# Designing a minibinder against an Aeromonas methyltransferase

The target was a class I SAM-dependent methyltransferase from Aeromonas, possibly a single domain of it.

Target sequence: MLEPWLEVAPRRLLDVGAGSGRDAAFLAGLNSGNNVVAVEPCHALSALGQHHTRTLAVTWVNDSMPALSHVIGPFDLILLSAVWMHLSLADRPLALARLGELLSPQGYLVLSLRFSVSEQV

Starting binder sequence: MTYEEILALLEALKKRLKDDDNVIIAINIGDYKIMFMPDGKKAVYKSKGRELSKEEAKEILERELKKL

This is the structural model for those sequences.
């Protein structure tokens, strides 16, 4: 179902909460002209992601929402992969304002939400 | 989070972004992937690849969220 926006050839993409790089690698692989900026505040995950994406056009930045102060826009697509639900209610408006600044005209903001049963006792 | 809260999030995101920006919410829940697209169209992609109506997507989300 992502095909309609894939027909646009996005050139600069942002993956917020990139973790071990799975989504960043997917985005970089969609089009040889794509350049992905992967944001991950956890150094251990970022190190795994840098290794995973070492042959791809992915640049890793140690940063986090809401400020994203070290990220330089604009981006044709911004992916929030399972990170929105972790923002406090107070931080969400701040994050949106920053994401709006980073999004190029007619750009795509994609929020990926994941819901699963938790069995922690 | 309820279905109504998901719709409110979509509207809040659209309201806070520029008019020509596009917002997609991709929801992974149970065996379903449901997408809220910029043209208002929603789809569920599973092993069978069937697209769902808005009413079907609402029913699935409400049912699956109650399991959480």
């Amino acid at each position: 179902m992502l095909e309609p926006w894939l027909e646009v050839a996005p050139r600069r993409l942002l993956d917020v909460g990139a973790g071990s790089g799975r989504d960043a690698a997917f985005l970089a692989g969609l089009n040889s002209g794509n350049n992905v900026v992967a944001v991950e505040p956890c150094h251990a995950l970022s190190a795994l992601g840098q290794h995973h994406t070492r042959t791809l056009a992915v640049t890793w930045v140690n940063d986090s929402m809401p400020a994203l102060s070290h990220v330089i826009g604009p981006f044709d697509l911004i992916l929030l992969s399972a990170v929105w639900m972790h923002l406090s209610l107070a931080d969400r408006p701040l994050a949106l304002a920053r994401l709006g600044e980073l999004l190029s005209p007619q750009g795509y903001l994609v929020l990926s939400l994941r819901f699963s049963v938790s069995e922690q006792v | 989070m309820t279905y109504e809260e998901i719709l409110a999030l979509l509207e809040a995101l659209k309201k806070r972004l520029k008019d020509d920006d596009n917002v997609i919410i991709a929801i992974n829940i149970g065996d379903y992937k449901i997408m809220f697209m910029p043209d208002g169209k929603k789809a569920v992609y599973k092993s069978k690849g069937r697209e769902l109506s808005k009413e079907e997507a609402k029913e699935i989300l409400e049912r699956e969220l109650k399991k959480l």

Every structure and every effect of a sequence change described here was predicted by computation rather than measured.

## The binder's ends, loops and strands

Trial 1 changed the binder's glutamate 51 to arginine and leucine 68 to glutamine, which together were expected to leave binding about as it was. Position 51 had no steady target contact in either form. At the end of the chain, Leu68 had packed against target Phe115 and Ser116. Gln68 stayed on Phe115, reached target Gln120, and formed hydrogen bonds with Ser116 and Gln120. Such exposed bonds may gain little over bonds to water. The starting design remained the current lead.

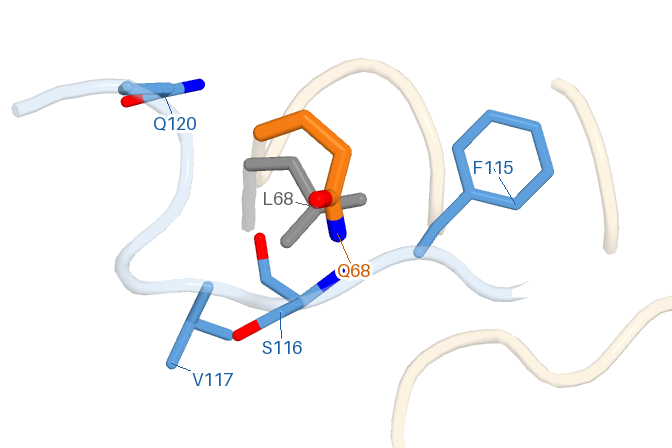
Leucine 68 to glutamine near target Phe115, Ser116 and Gln120, with the old side chain in gray, the new one in orange and target residues in blue. Dashes in these pictures mark polar contacts in a single prediction; some don't hold up in repeat predictions, and the text doesn't count them.

In trial 2, with asparagine 22 changed to lysine, the binder's predicted hold on the target loosened. Asn22 began the binder's first strand, where its backbone paired with target Gly107 and Leu109. Its side chain lay against target Tyr108 and hydrogen-bonded to the backbone of Gln106 and Gly107. The lysine variant could not be placed reliably, but a long, flexible amine seemed a poor substitute for a short amide.

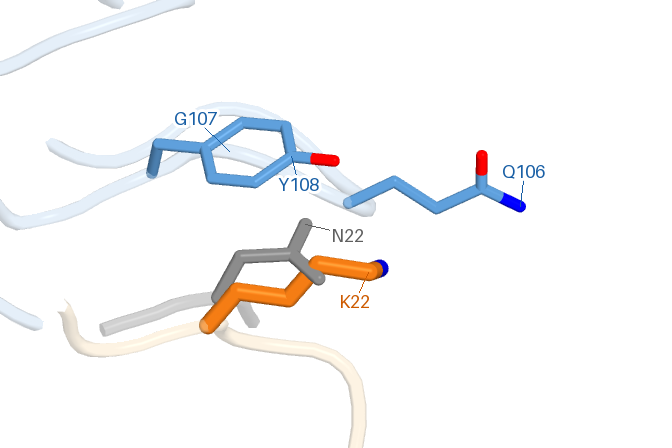
Asparagine 22 to lysine beside target Gln106, Gly107 and Tyr108.

Trial 3 changed alanine 43 to leucine, and the predicted effect on binding was neutral. Neither residue, in the binder's third strand, made steady contact with the target, so the added bulk apparently had nothing to grip. Binder Leu17 gained a contact with target Leu103, but the current lead stayed.

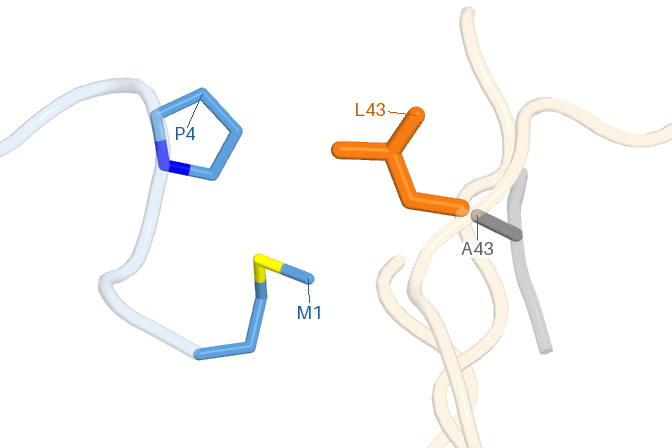
Alanine 43 to leucine, with target Met1 and Pro4.

The aspartate 20 to leucine variant of trial 4 was predicted to engage the target less strongly than the current lead did. Asp20, in the loop before the first strand, had rested against target Gln106, whereas Leu20 found no stable partner. Binder Leu17 and Asp21 also lost their packing on target Leu109 and Leu103, and Asn22 lost its backbone pairing with Gly107. Aspartate often stabilizes turns, so its removal may have unsettled the whole loop.

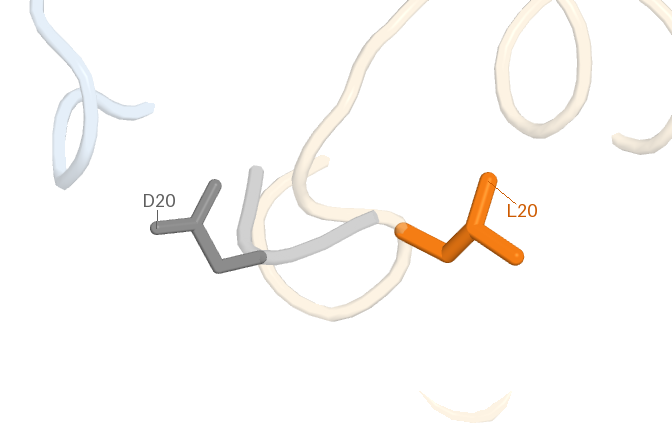
Aspartate 20 to leucine, with the old binder laid onto the new pose and no target residue near enough to draw.

In trial 5, changing glycine 30 to glutamine was expected to make little difference to binding. In the loop after the first strand, Gly30 had only grazed target Phe115, and Gln30 only grazed target Val117. One marginal contact replaced another, and the change was not kept.

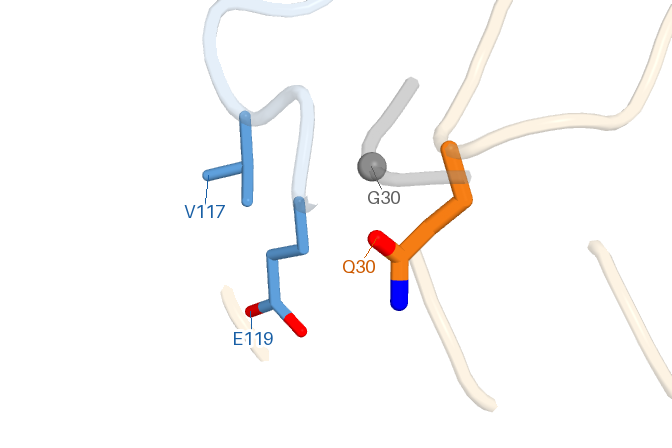
Glycine 30 to glutamine near target Val117 and Glu119.

## The helices and the sheet

Trial 6 combined arginine 16 to leucine with valine 23 to glycine, and the modelled hold on the target loosened greatly. From the binder's first helix, Arg16 had lain against target Pro93 and Leu96 and hydrogen-bonded to the backbone of Pro93, a bond that a leucine side chain cannot make. Val23 had only brushed target Leu109, but glycine tends to destabilize strands. No reliable complex emerged, and either change could have been responsible.

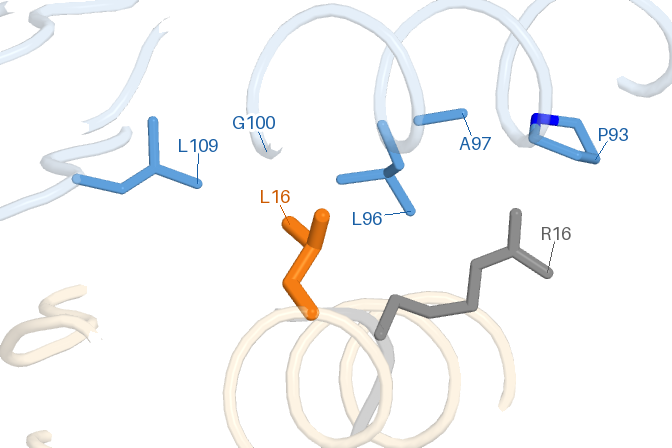
Arginine 16 to leucine near target Pro93, Leu96 and Gly100.

In trial 7, the computed effect of methionine 35 to glutamate on binding was neutral. Met35, in the second strand, had made only glancing contact with the target's Met1, and Glu35 made no steady contact. There seemed to be little to lose here, and the current lead was unchanged.

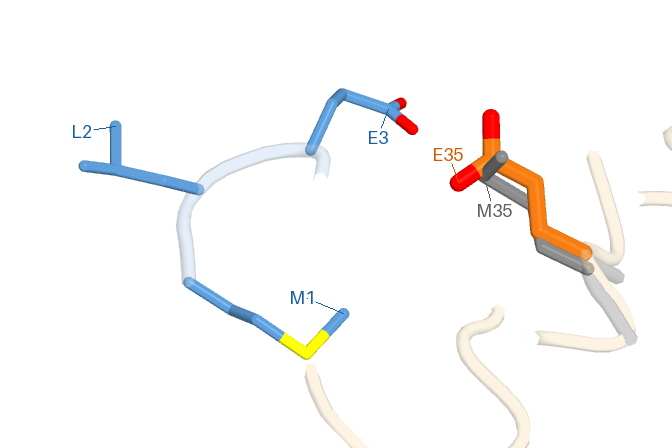
Methionine 35 to glutamate near target Met1, Leu2 and Glu3.

Trial 8 changed leucine 61 to phenylalanine, and this variant was predicted to engage the target more strongly than the current lead did. Leu61, in the second helix, had no steady target contact, but Phe61 packed against target Phe115. The larger ring probably bridged a gap and supplied an aromatic partner, outweighing the packing that binder Leu65 lost on the same residue. This variant became the current lead.

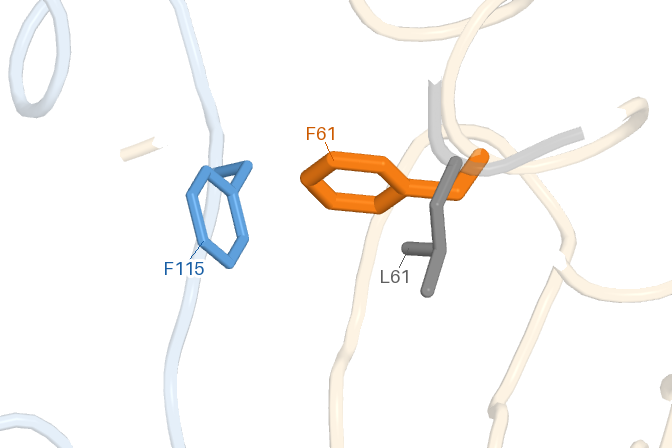
Leucine 61 to phenylalanine beside target Phe115.

In trial 9, asparagine 22 to aspartate was expected to weaken binding severely, and it gave no trustworthy placement on the target. Aspartate has nearly the shape of asparagine, but is negatively charged and lacks its side-chain hydrogen bond donor. It probably could not reproduce the bonds to the backbone of target Gln106 and Gly107, and may have repelled their carbonyl oxygens.

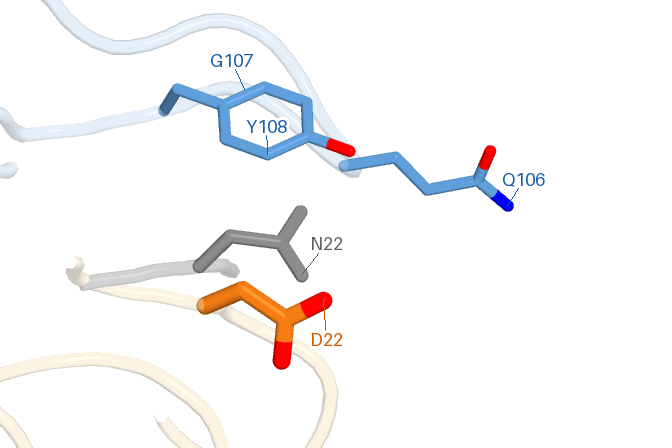
Asparagine 22 to aspartate, laid onto the earlier design's pose beside target Gln106, Gly107 and Tyr108.

With isoleucine 27 changed to tryptophan in trial 10, the predicted hold loosened sharply. Ile27 had packed against target Phe115 from the first strand, while the tryptophan variant had no dependable position on the target. The bulky indole may have overfilled a space suited to a compact, branched side chain.

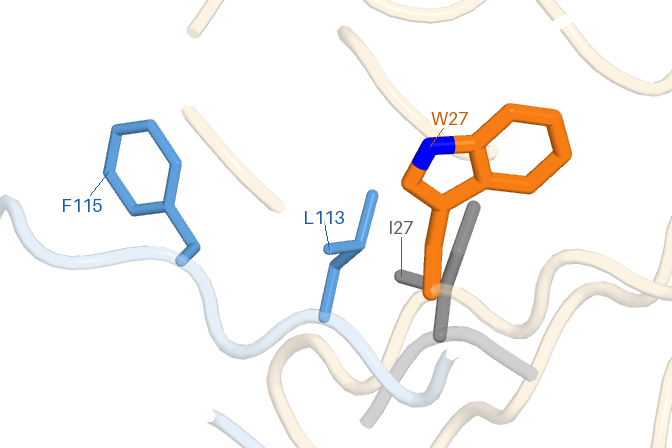
Isoleucine 27 to tryptophan near target Leu113 and Phe115.

Trial 11 changed leucine 9 to phenylalanine, with a detrimental effect on predicted binding. Leu9, in the first helix, had packed against target Trp84. Phe9 kept that contact and added target Leu111, and binder Ala26, Asn28 and Met37 gained contacts too. These additions did not explain the decline, and they showed that touching more of the target need not make a design better.

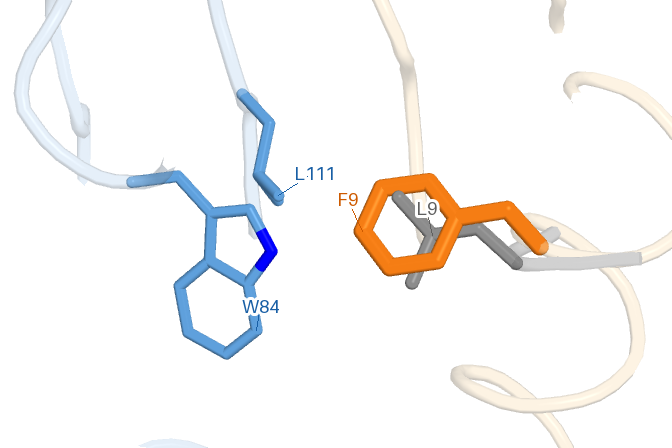
Leucine 9 to phenylalanine beside target Trp84 and Leu111.

The valine 23 to threonine variant of trial 12 was computed to engage the target far less strongly than the current lead did, and its placement was uncertain. The slight contact of Val23 with target Leu109 hardly accounted for so large a loss. Threonine keeps valine's shape but replaces a methyl group with a hydroxyl, so the site may have needed a nonpolar side chain to support the strand. The glycine in trial 6 would also have removed that support.

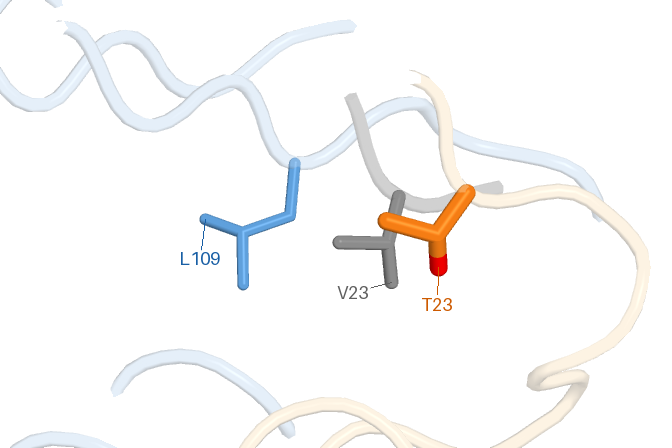
Valine 23 to threonine, laid onto the earlier design's pose near target Leu109.

In trial 13, leucine 65 to methionine was expected to improve binding. In the current lead, Leu65 of the second helix only skimmed target Phe115 and Gln120. Met65 packed against Phe115, probably because its longer, flexible chain could fit alongside binder Phe61. Elsewhere, binder Met1, Asn28 and Lys33 gained contacts with target Met85, Arg114 and Met1, respectively. The new current lead carried both Phe61 and Met65.

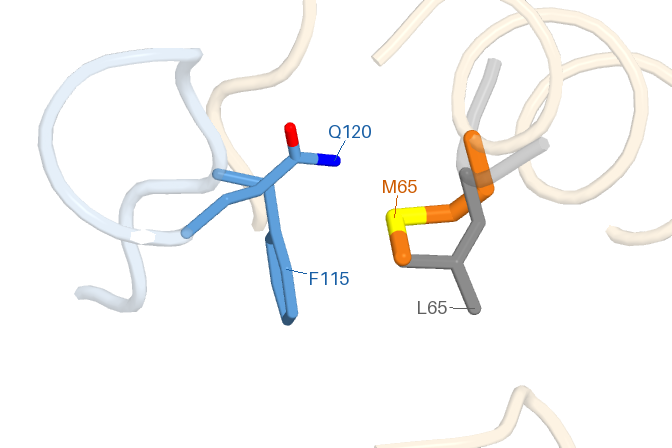
Leucine 65 to methionine near target Phe115 and Gln120.

Trial 14 paired leucine 13 to alanine with phenylalanine 61 to methionine, and the modelled hold became much looser. From the first helix, Leu13 had reached target Trp84, Leu96 and Leu111, whereas Ala13 reached only Leu96. Met61 lost the ring's contact with target Phe115. Gains at binder Lys18, Ile25 and Ala26 did not compensate. Both changes thinned the hydrophobic packing, and their shares of the loss could not be separated.

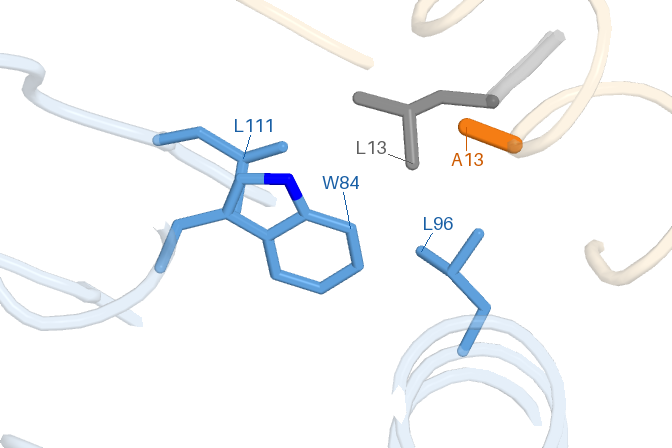
Leucine 13 to alanine near target Trp84, Leu96 and Leu111.

## The paired strand and its approach loop

In trial 15, the predicted effect of isoleucine 24 to arginine was strongly detrimental. Ile24 had packed against target Trp5, Tyr108 and Val110 while its backbone paired with Leu109 and Leu111. Arg24 kept only Tyr108 for packing and paired with Gly107 and Leu109 instead. Binder Asn22 and Ala26 also took new partners, so the strand had slipped by two residues, and binder Met1 and Leu13 lost hydrophobic contacts. The nonpolar patch probably could not accommodate a charged side chain.

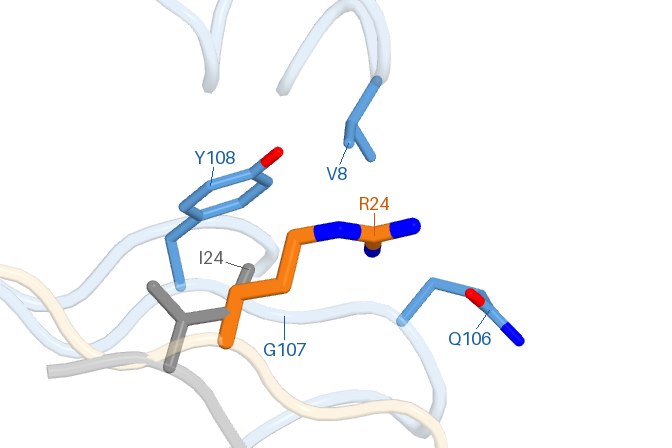
Isoleucine 24 to arginine near target Gln106, Gly107 and Tyr108, with the old binder laid onto the new pose.

Trial 16 changed asparagine 22 to tryptophan, giving a variant predicted to engage the target less strongly than the current lead did. Trp22 preserved the backbone pairing with target Gly107 and Leu109 and the packing on Tyr108, but lost the side-chain hydrogen bonds to Gln106 and Gly107. Together with the lysine and aspartate results, this suggested that the site needed a small, neutral amide to make those bonds.

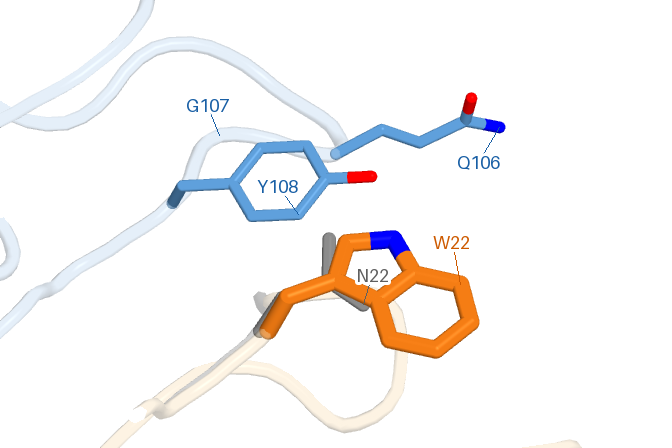
Asparagine 22 to tryptophan beside target Gln106, Gly107 and Tyr108.

Trial 17 changed aspartate 21 to glutamine and lysine 41 to arginine, a pair expected to improve binding. Asp21 had only rested against target Leu103, whereas Gln21, longer and able to donate a hydrogen bond, also bonded to its backbone. Binder Leu17 gained packing on Leu103, and Asp20 traded packing on target Gln106 for a backbone bond to it and contact with Pro105. Binder Lys18 lost its bond to target Gly100, and Lys33 its contact with target Met1. Position 41, in the third strand, had no steady target contact in either form, making Gln21 the likelier contributor, though it was not tested alone. Both changes entered the current lead.

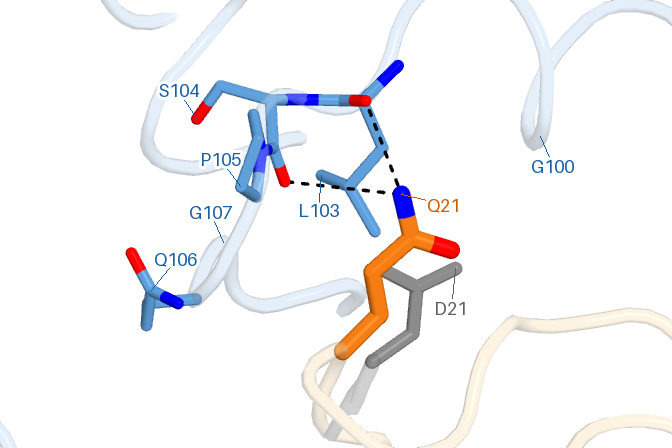
Aspartate 21 to glutamine near target Leu103, Pro105 and Gln106.

With isoleucine 29 changed to valine in trial 18, the predicted hold loosened greatly. At the end of the first strand, Ile29 had packed against target Phe115, which Val29, one carbon smaller, scarcely reached. Binder Phe61 lost its contact with that ring too. Also gone were the hydrogen bond from binder Asn28 to target Ser112 and the salt bridge from binder Lys33 to target Glu3. A small gap apparently disturbed a much wider set of contacts.

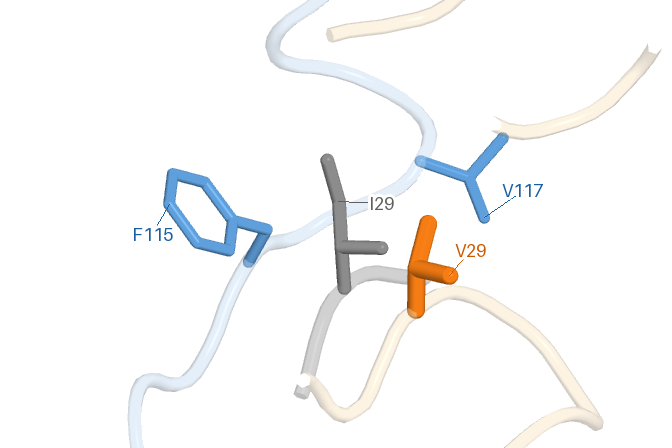
Isoleucine 29 to valine near target Phe115 and Val117.

## The complete interface

The best design came from trial 17. It differed from the start at Gln21, Arg41, Phe61 and Met65, and was predicted to bind far better, through a confidently modelled interface.

Final binder sequence: MTYEEILALLEALKKRLKDDQNVIIAINIGDYKIMFMPDGRKAVYKSKGRELSKEEAKEIFEREMKKL

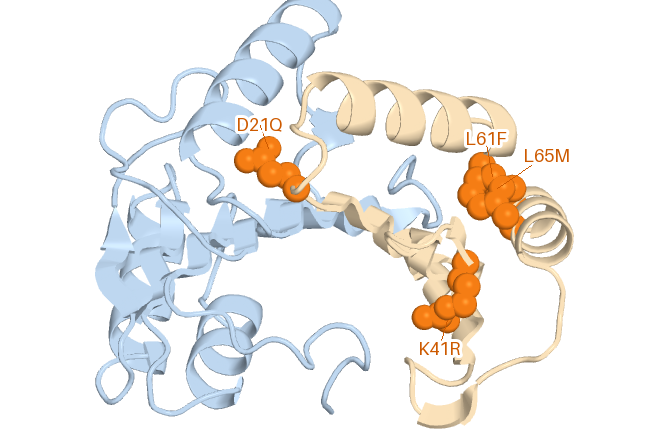
The whole final complex, with the target in pale blue, the binder in pale orange and the side chains that differ from the start as orange spheres.

## What this target wants from a binder

The predictions favored a binder that extended the target's sheet, pairing its residues 22, 24, 26 and 28 with the target backbone from Gly107 to Phe115. Along that strand they preferred a neutral amide at Asn22, a nonpolar side chain at Val23, and a branched hydrophobic one at Ile24, against target Trp5, Tyr108 and Val110.

They also favored a closely fitted nonpolar cluster around target Phe115, with isoleucines at binder positions 27 and 29, an aromatic ring at 61 and a flexible methionine at 65. On the first helix, Leu9 and Leu13 covered target Trp84, Leu96 and Leu111, while Arg16 bonded to the backbone of Pro93, although positions 13 and 16 were never changed alone. In the loop, the preferred residues were Asp20 and probably a hydrogen bond donor such as Gln21.

The changes to avoid, by these predictions, were charge or bulk at binder position 22, polarity at 23, charge at 24, leucine at 20, large rings at 9 or 27, and a shorter side chain at 29. Those tried at 30, 35, 43, 51 and 68 made little difference.